Side-chain changes in a nanobody against a gamma-glutamyl-gamma-aminobutyrate hydrolase family protein

The site on this target, a gamma-glutamyl-gamma-aminobutyrate hydrolase family protein from Bacillota, mixes phenylalanines and isoleucines with charged side chains and exposed backbone. A nanobody has to cover the nonpolar groups without leaving the polar ones short of partners. All structures and effects reported here come from computation, and none is measured.

Target sequence: MKPIIGILPLFDEKKESYWMLPGYMKGIANAGGIPVMLPFIENIEDIKQLSENFDGFLFTGGPDIDPAYCHKVVSFC

Starting nanobody sequence: QVQLQESGGGLVQAGGSLRLSCAASERGAVIFAMGWFRQGPGKEREFAAAINVNRGSTYYADSVKGRFTISRDNDKNTVYLQMNSLKPDDTAVYYCAALALTPGYGGRPLNGFQYWGQGTQVTVSS

The predicted pose of the binder on its target:
């Protein structure tokens, strides 16, 4: 079973859109995980259900993603 | 939304042991993982150990495997780091960290984690 990794995106106020650089999803996939982009979620009970059903989470918006870092995220699962 | 308090640091001779504790209090967030990072003199902060608070899975940096053990209490609000066979190279400020899912999106993570304690000094003498 491949780990399912939720990836929290950025939000562009002008375009009213979620976005992320494709390297985040490609890096998780290349490391053997299934990347899933998540919206921002306001309901705490929905968040609890997600936390119990996903194998890992990655927050975007930090330094440029490195394939070795994505491999570490998948390996934590 | 998450506050972390470390304890248990101190001075120990090489070959000795210490146990660090981190108590978490959360409001409006769901902690998914907790862990320990460390920063030695003149070095960058590095990952040491982490635990998934739901599944109990544990993860270790190669430099501490077999010597350090991360664990949690039953209510998942406190994690521990048992550090055995300590070496002078283990001297560092040890930071508790938490990865939590929060309503909306807030803050930028550091090394994948958003919430950090103040740190506790561990000094290993030869």
């Amino acid at each position: 079973m491949k780990p399912i990794i939720g990836i929290l995106p950025l939000f562009d106020e002008k375009k009213e859109s979620y976005w992320m650089l494709p390297g985040y999803m490609k890096g998780i996939a290349n490391a053997g995980g299934i990347p899933v982009m998540l919206p921002f979620i306001e309901n705490i009970e929905d968040i609890k259900q997600l936390s119990e059903n996903f194998d890992g989470f990655l927050f975007t918006g930090g330094p440029d993603i490195d394939p070795a870092y994505c491999h570490k995220v998948v390996s934590f699962c | 939304q998450v506050q972390l308090q470390e304890s248990g640091g101190g001075l120990v001779q090489a070959g000795g042991s210490l146990r660090l504790s981190c108590a978490a209090s959360e409001r409006g967030a769901v902690i998914f993982a907790m862990g320990w990072f460390r920063q030695g003199p003149g070095k960058e902060r590095e990952f040491a150990a982490a635990i998934n608070v739901n599944r109990g899975s544990t993860y270790y940096a190669d430099s501490v495997k077999g010597r350090f053990t991360i664990s949690r209490d039953n209510d998942k609000n406190t994690v521990y780091l048992q550090m055995n066979s300590l070496k002078p190279d283990d001297t560092a400020v040890y930071y508790c960290a938490a990865l939590a899912l929060t309503p909306g999106y807030g803050g930028r993570p550091l090394n994948g984690f958003q919430y950090w304690g103040q740190g506790t000094q561990v000094t290993v003498s030869s």

Numbering runs sequentially along each chain and follows no antibody scheme. Every change is in the binder, and residues of the target are marked as such.

Step 1 makes S57G and Y59D in CDR2, and Y105G and R108N in CDR3. S57 has no steady contact, while Y59 packs on target F76 and C77 and hydrogen bonds to the backbone of the former. Y105 lies against target L8 and F40, and R108 against target G61. With these changes, the predicted association seems to improve greatly, and all four are kept. D59 still meets target F76, N108 still meets target G61, and the glycines make only glancing contact. Binder A33 and N52 now reach target F76 as binder F47 leaves it, and F32 reaches target F59. Removing bulk may let the loops settle differently, though no single change can be credited.

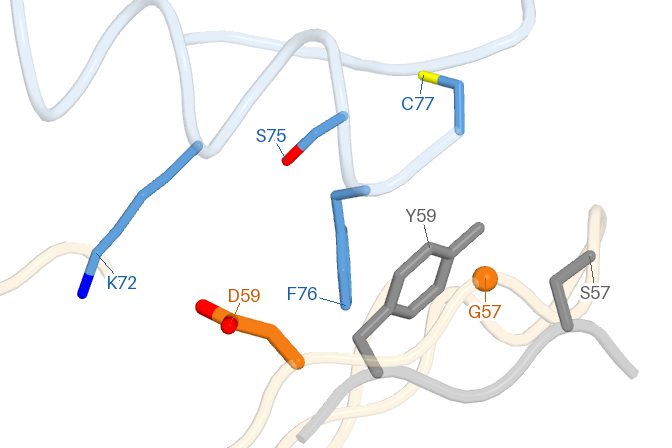
Y59D and S57G near target K72, S75, F76 and C77, with old side chains in gray, new ones in orange and target residues in blue. The close-ups each come from a single predicted structure, whose polar contacts are dashed; a bond that most other predictions lack is treated as absent in the text.

Step 2 combines D59L with L99M in CDR3. D59 rests on target F76, and L99 on target F59. From what the model says, the pair likely enhances binding, and both are carried forward. L59 covers target K72 as well as F76, whereas M99 only grazes target Y69. Binder G107 and N108 gain backbone hydrogen bonds to target P9 and T60, so some of the benefit may come from a repositioned CDR3.

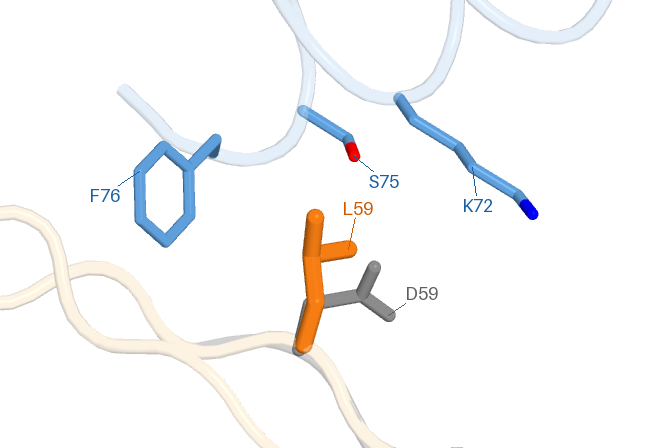
D59L beside target K72, S75 and F76.

Step 3 tests L59D alone, replacing the leucine that lies on target K72 and F76. Compared with the best design so far, predicted binding is equivalent, and L59 stays. The aspartate keeps the ring contact and forms a salt bridge with target K72, which may offset the lost nonpolar surface. The tie also points to L99M as the useful change in step 2.

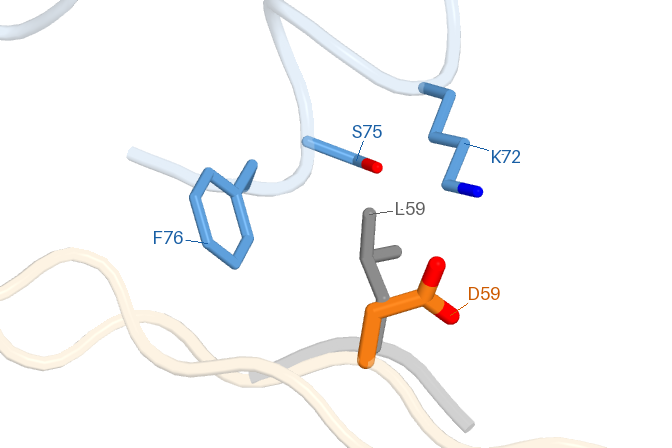
L59D with target K72, S75 and F76.

Step 4 makes N54G and L59Y in CDR2. N54 hydrogen bonds to both the side chain and backbone of target S51, and L59 touches target K72 and F76. If these changes were made, modelled binding would probably be badly compromised, so neither is kept. Y59 packs on target S75 and F76, but G54 loses the bonds to the serine. Binder R55 also trades its bonds to the backbone of target E52 and F54 for one to target N53. The disturbed polar network is a plausible cause, although the tyrosine may contribute.

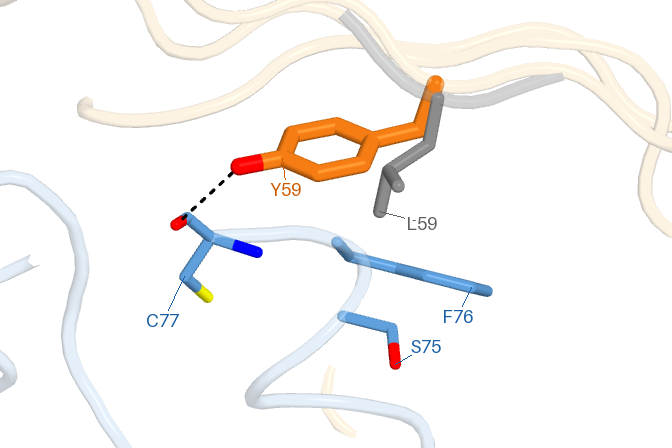
L59Y near target S75, F76 and C77, with the old binder laid onto the new pose.

Step 5 introduces F32S in CDR1, where the phenylalanine sits against target F57 and F59. With F32S, the modelled association seems to deteriorate, and F32 is retained. Serine reaches only target F57, while binder V30 loses target I44 and Q114 loses target F59. A small polar group probably cannot cover two aromatic rings as the phenylalanine does.

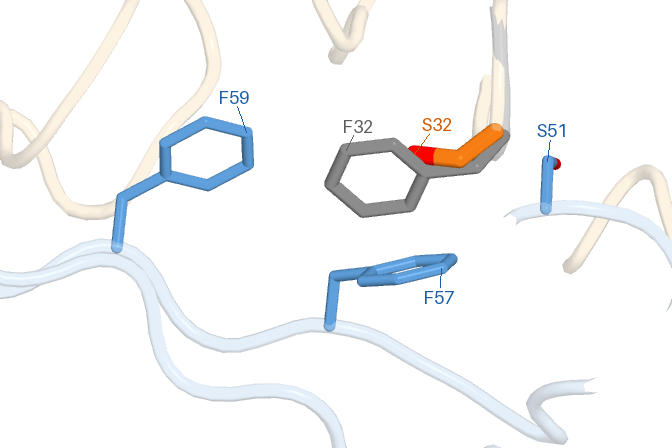
F32S with target S51, F57 and F59.

Step 6 brings together A29Y, F32L, L59M and Q114R. A29 in CDR1 brushes target I44, F32 contacts target F57 and F59, L59 contacts target K72 and F76, and Q114 in CDR3 rests on target F59. According to the model, the set likely diminishes binding sharply, and it is dropped. L32 and M59 keep the old partners, L32 adds target S51, and Y29 and R114 make only faint contact. Binder N52, G107 and N108 lose hydrogen bonds to the target backbone, which suggests a shifted fit that cannot be traced to one change.

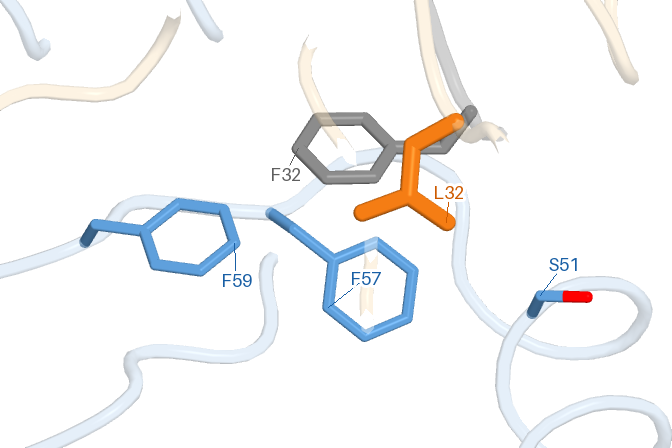
F32L with target S51, F57 and F59.

Step 7 makes F32M, N54Q, G57T and G106V. F32 packs on target F57 and F59, and N54 bonds to target S51. G57 skims target F76, and G106 in CDR3 skims target L8, P9, F40 and F59. Against the best design so far, predicted binding is much weaker, and the changes are discarded. T57 packs on target F76 and V106 on target L8 and F59, but M32 loses target F59. Q54 no longer bonds to the serine, and binder R55 loses its bonds to target E52 and F54. The added packing apparently fails to make up for these losses.

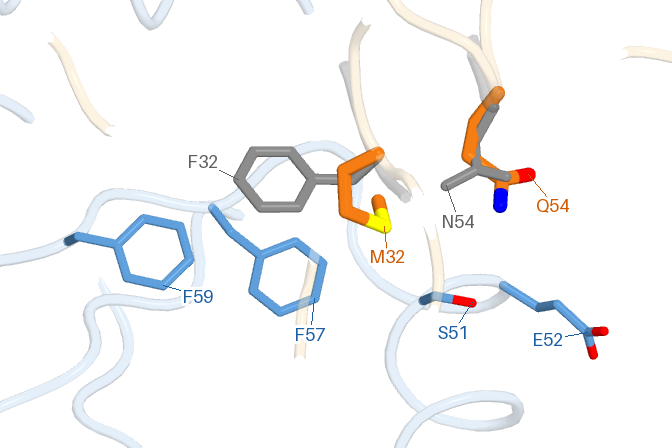
F32M and N54Q with target S51, E52, F57 and F59.

Step 8 pairs G105A with Q114D. G105 lightly touches target L8 and F40, and Q114 lies on target F59. If both were made, predicted binding would probably be severely compromised, so the design stays as it is. A105 has the same faint contacts, D114 has no steady partner, and binder N52 and R55 each lose a bond to the target backbone. A short, charged side chain may cover the ring poorly, but the two effects are not separated here.

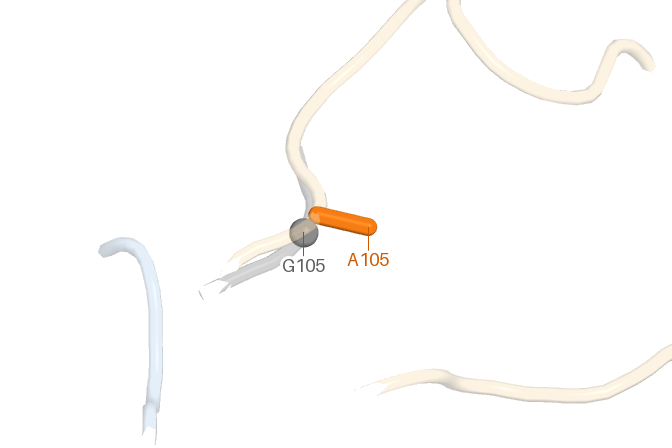
G105A, with no target residue close enough to be drawn.

Step 9 places two tyrosines in CDR1, V30Y and F32Y. V30 sits on target I44, I47 and K48 in a helix, and F32 on target F57 and F59 in a strand. With this pair, the computed association seems to deteriorate greatly, and neither is adopted. Y30 keeps all the valine's partners, but Y32 loses target F59, and binder N52 and R55 lose their bonds to target F76, E52 and F54. The extra bulk may push neighboring CDR2 out of position.

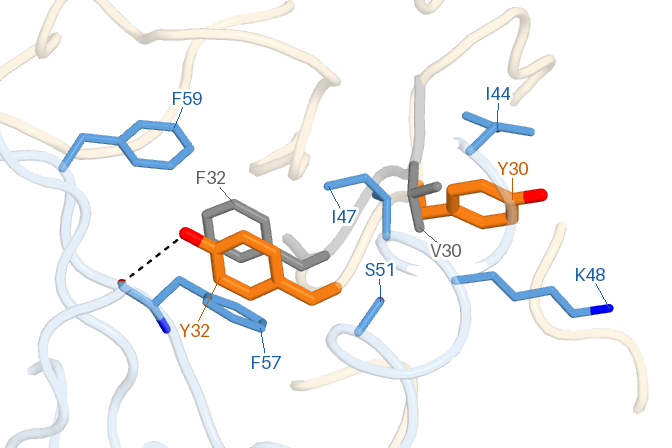
V30Y and F32Y with target I44, I47, K48, S51, F57 and F59.

Step 10 makes G112A in CDR3, at a glycine that just reaches target F59. The model indicates that G112A likely enhances binding, and it joins the best design so far. The alanine has no steady contact. Binder P109 gains target G61, while L59 loses target K72 and the backbone bonds from G107 and N108 disappear. These contacts do not explain the gain, but a residue less flexible than glycine may steady the loop.

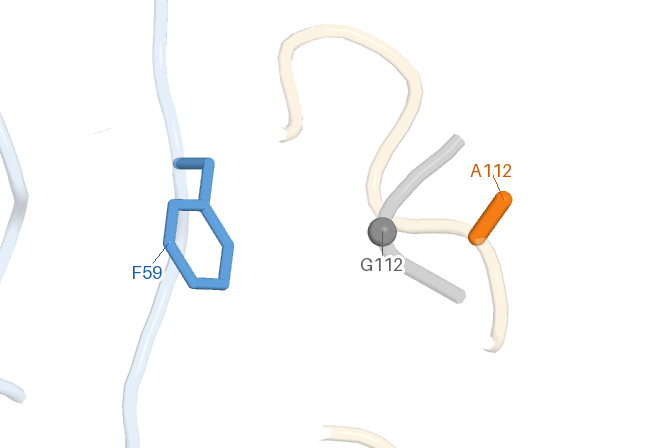
G112A near target F59.

Step 11 combines G57V with L101F in CDR3. G57 grazes target F76, and L101 packs on target I47 and F57. Relative to the best design so far, predicted binding is weaker, and both are set aside. V57 packs on target F76 and C77, F101 adds target L8 and F59, and binder L110 makes a backbone bond to target F59. However, binder N54 loses its bond to the side chain of target S51, and R55 its bond to target F54. The larger groups may gain surface at the expense of polar geometry.

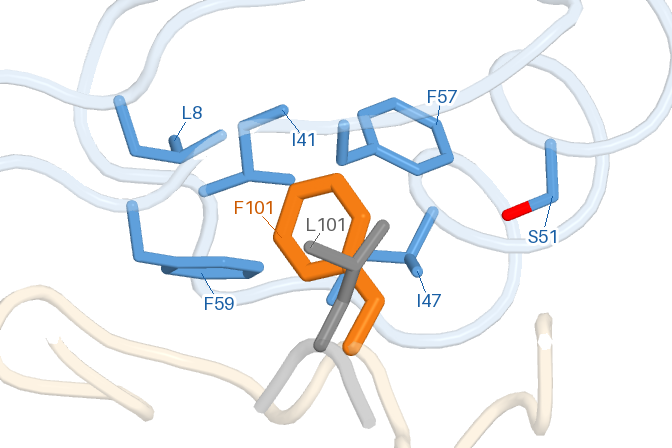
L101F among target L8, I41, I47, S51, F57 and F59.

Step 12 makes L59D and A112E. L59 now touches only target F76, and A112 has no steady partner. If these changes were made, modelled binding would probably be improved, and both are kept. D59 stays on target F76 and E112 makes no steady contact, so the contacts offer no explanation. The tie in step 3 hints that the glutamate matters more, but that comparison used a different background.

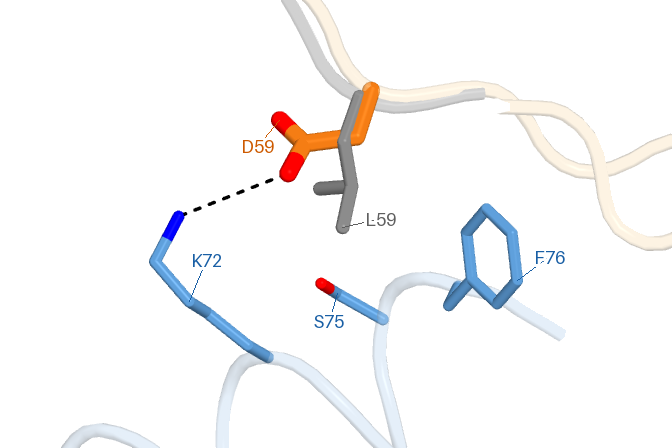
L59D near target K72, S75 and F76.

Step 13 makes I31L, N54F, L101Y and P109V. I31 in CDR1 brushes target S51, and N54 hydrogen bonds to it. L101 packs on target I47, F57 and F59, and P109 on target G61. With these four, the predicted association seems to deteriorate greatly, and none is kept. The model cannot place this binder reliably, so no new contacts can be assigned. Phenylalanine lacks the bonding groups of asparagine, and tyrosine brings a hydroxyl to a nonpolar patch, but either cause is conjecture.

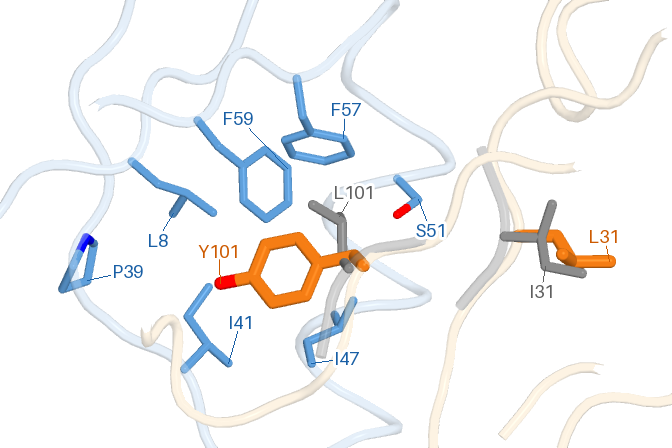
L101Y and I31L with target L8, P39, I41, I47, S51, F57 and F59.

Step 14 tests G57P, at a glycine in light contact with target F76 and C77. From what the model says, G57P likely diminishes binding substantially, and the glycine stays. Proline only grazes target F76. Binder A33 loses its packing on that residue, N52 loses its bond to it, and R55 loses its bond to target E52. Proline restricts the backbone and has no amide hydrogen, so it probably distorts the CDR2 turn.

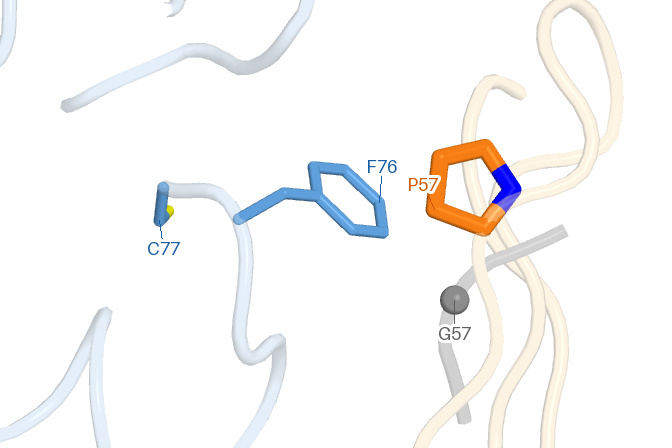
G57P beside target F76 and C77.

Step 15 makes P103N and N111M in CDR3. P103 packs on target E42, I44 and I47, while N111 packs on target F59 and Y69 and bonds to the backbone of the former. Set against the best design so far, predicted binding is weaker, and the pair is not retained. N103 keeps only target E42. M111 adds target L58 and I65 and bonds to target Y69 through its backbone, but gives up the bond to target F59. Uncovering the isoleucines or losing that bond could each account for the decline.

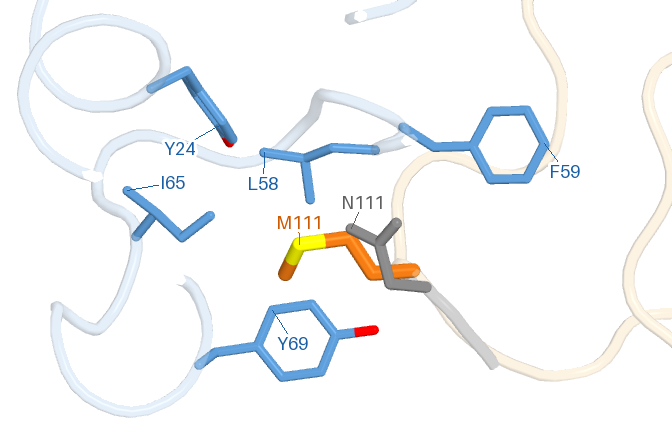
N111M with target Y24, L58, F59, I65 and Y69.

Step 16 tests G105A alone, where the glycine skims target F40. If G105A were made, computed binding would probably be compromised, so G105 remains. The alanine lightly touches target L8 and F40, binder G107 regains its backbone bond to target P9, and N108 loses target F59. The contacts give no clear cause, though the loop may need a backbone shape that glycine adopts most easily.

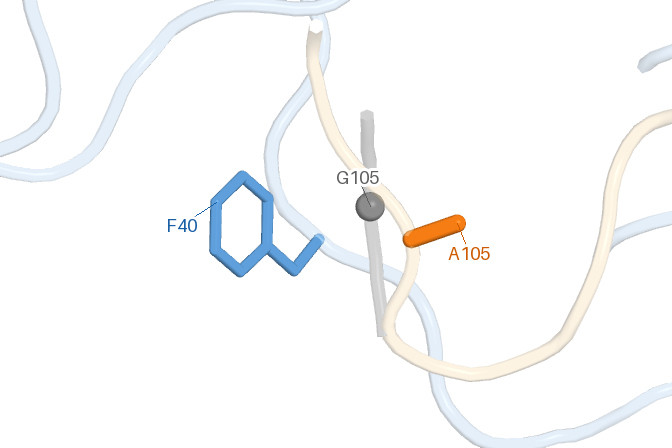
G105A near target F40.

The best design overall comes from step 12 and differs from the start by S57G, Y59D, L99M, Y105G, R108N and G112E. Its interface is modelled with confidence, and its predicted binding is far better than that of the starting nanobody.

Final sequence: QVQLQESGGGLVQAGGSLRLSCAASERGAVIFAMGWFRQGPGKEREFAAAINVNRGGTDYADSVKGRFTISRDNDKNTVYLQMNSLKPDDTAVYYCAAMALTPGGGGNPLNEFQYWGQGTQVTVSS

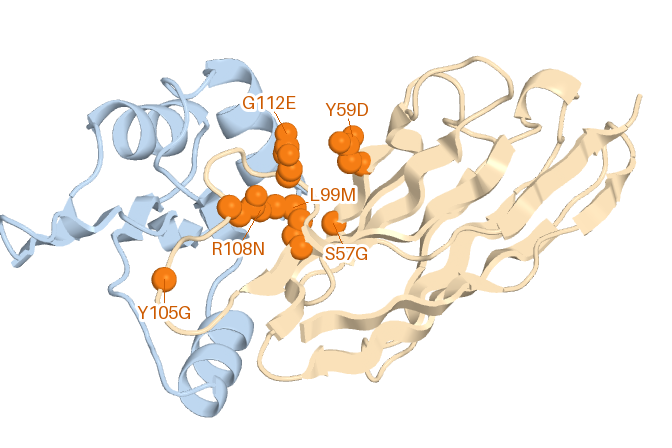
The whole final complex, with the target in pale blue, the binder in pale orange and side chains that differ from the start as orange spheres.

For this target, the predictions favor moderately sized nonpolar groups, binder V30, L101 and P103, over target I44 and I47, and a phenylalanine at binder position 32 across target F57 and F59. They also favor a polar CDR2, with N54 bonded to target S51, R55 paired with target D55 and the nearby backbone, and N52 bonded to the backbone of target F76. In CDR3, G104 and N111 hold the backbone of target I41 and F59. Binder position 59 accepts leucine or aspartate beside target F76. Glycine is preferred at binder positions 57 and 105, while methionine at 99 and alanine or glutamate at 112 appear helpful despite little direct contact.

The predictions argue against serine at binder position 32, proline at 57 and alanine at 105, each tested alone. Replacing N54 and adding aromatic bulk at binder positions 30 or 101 also fare poorly, though only tested alongside other changes. Extra packing is generally not favored when it comes with the loss of CDR2 hydrogen bonds.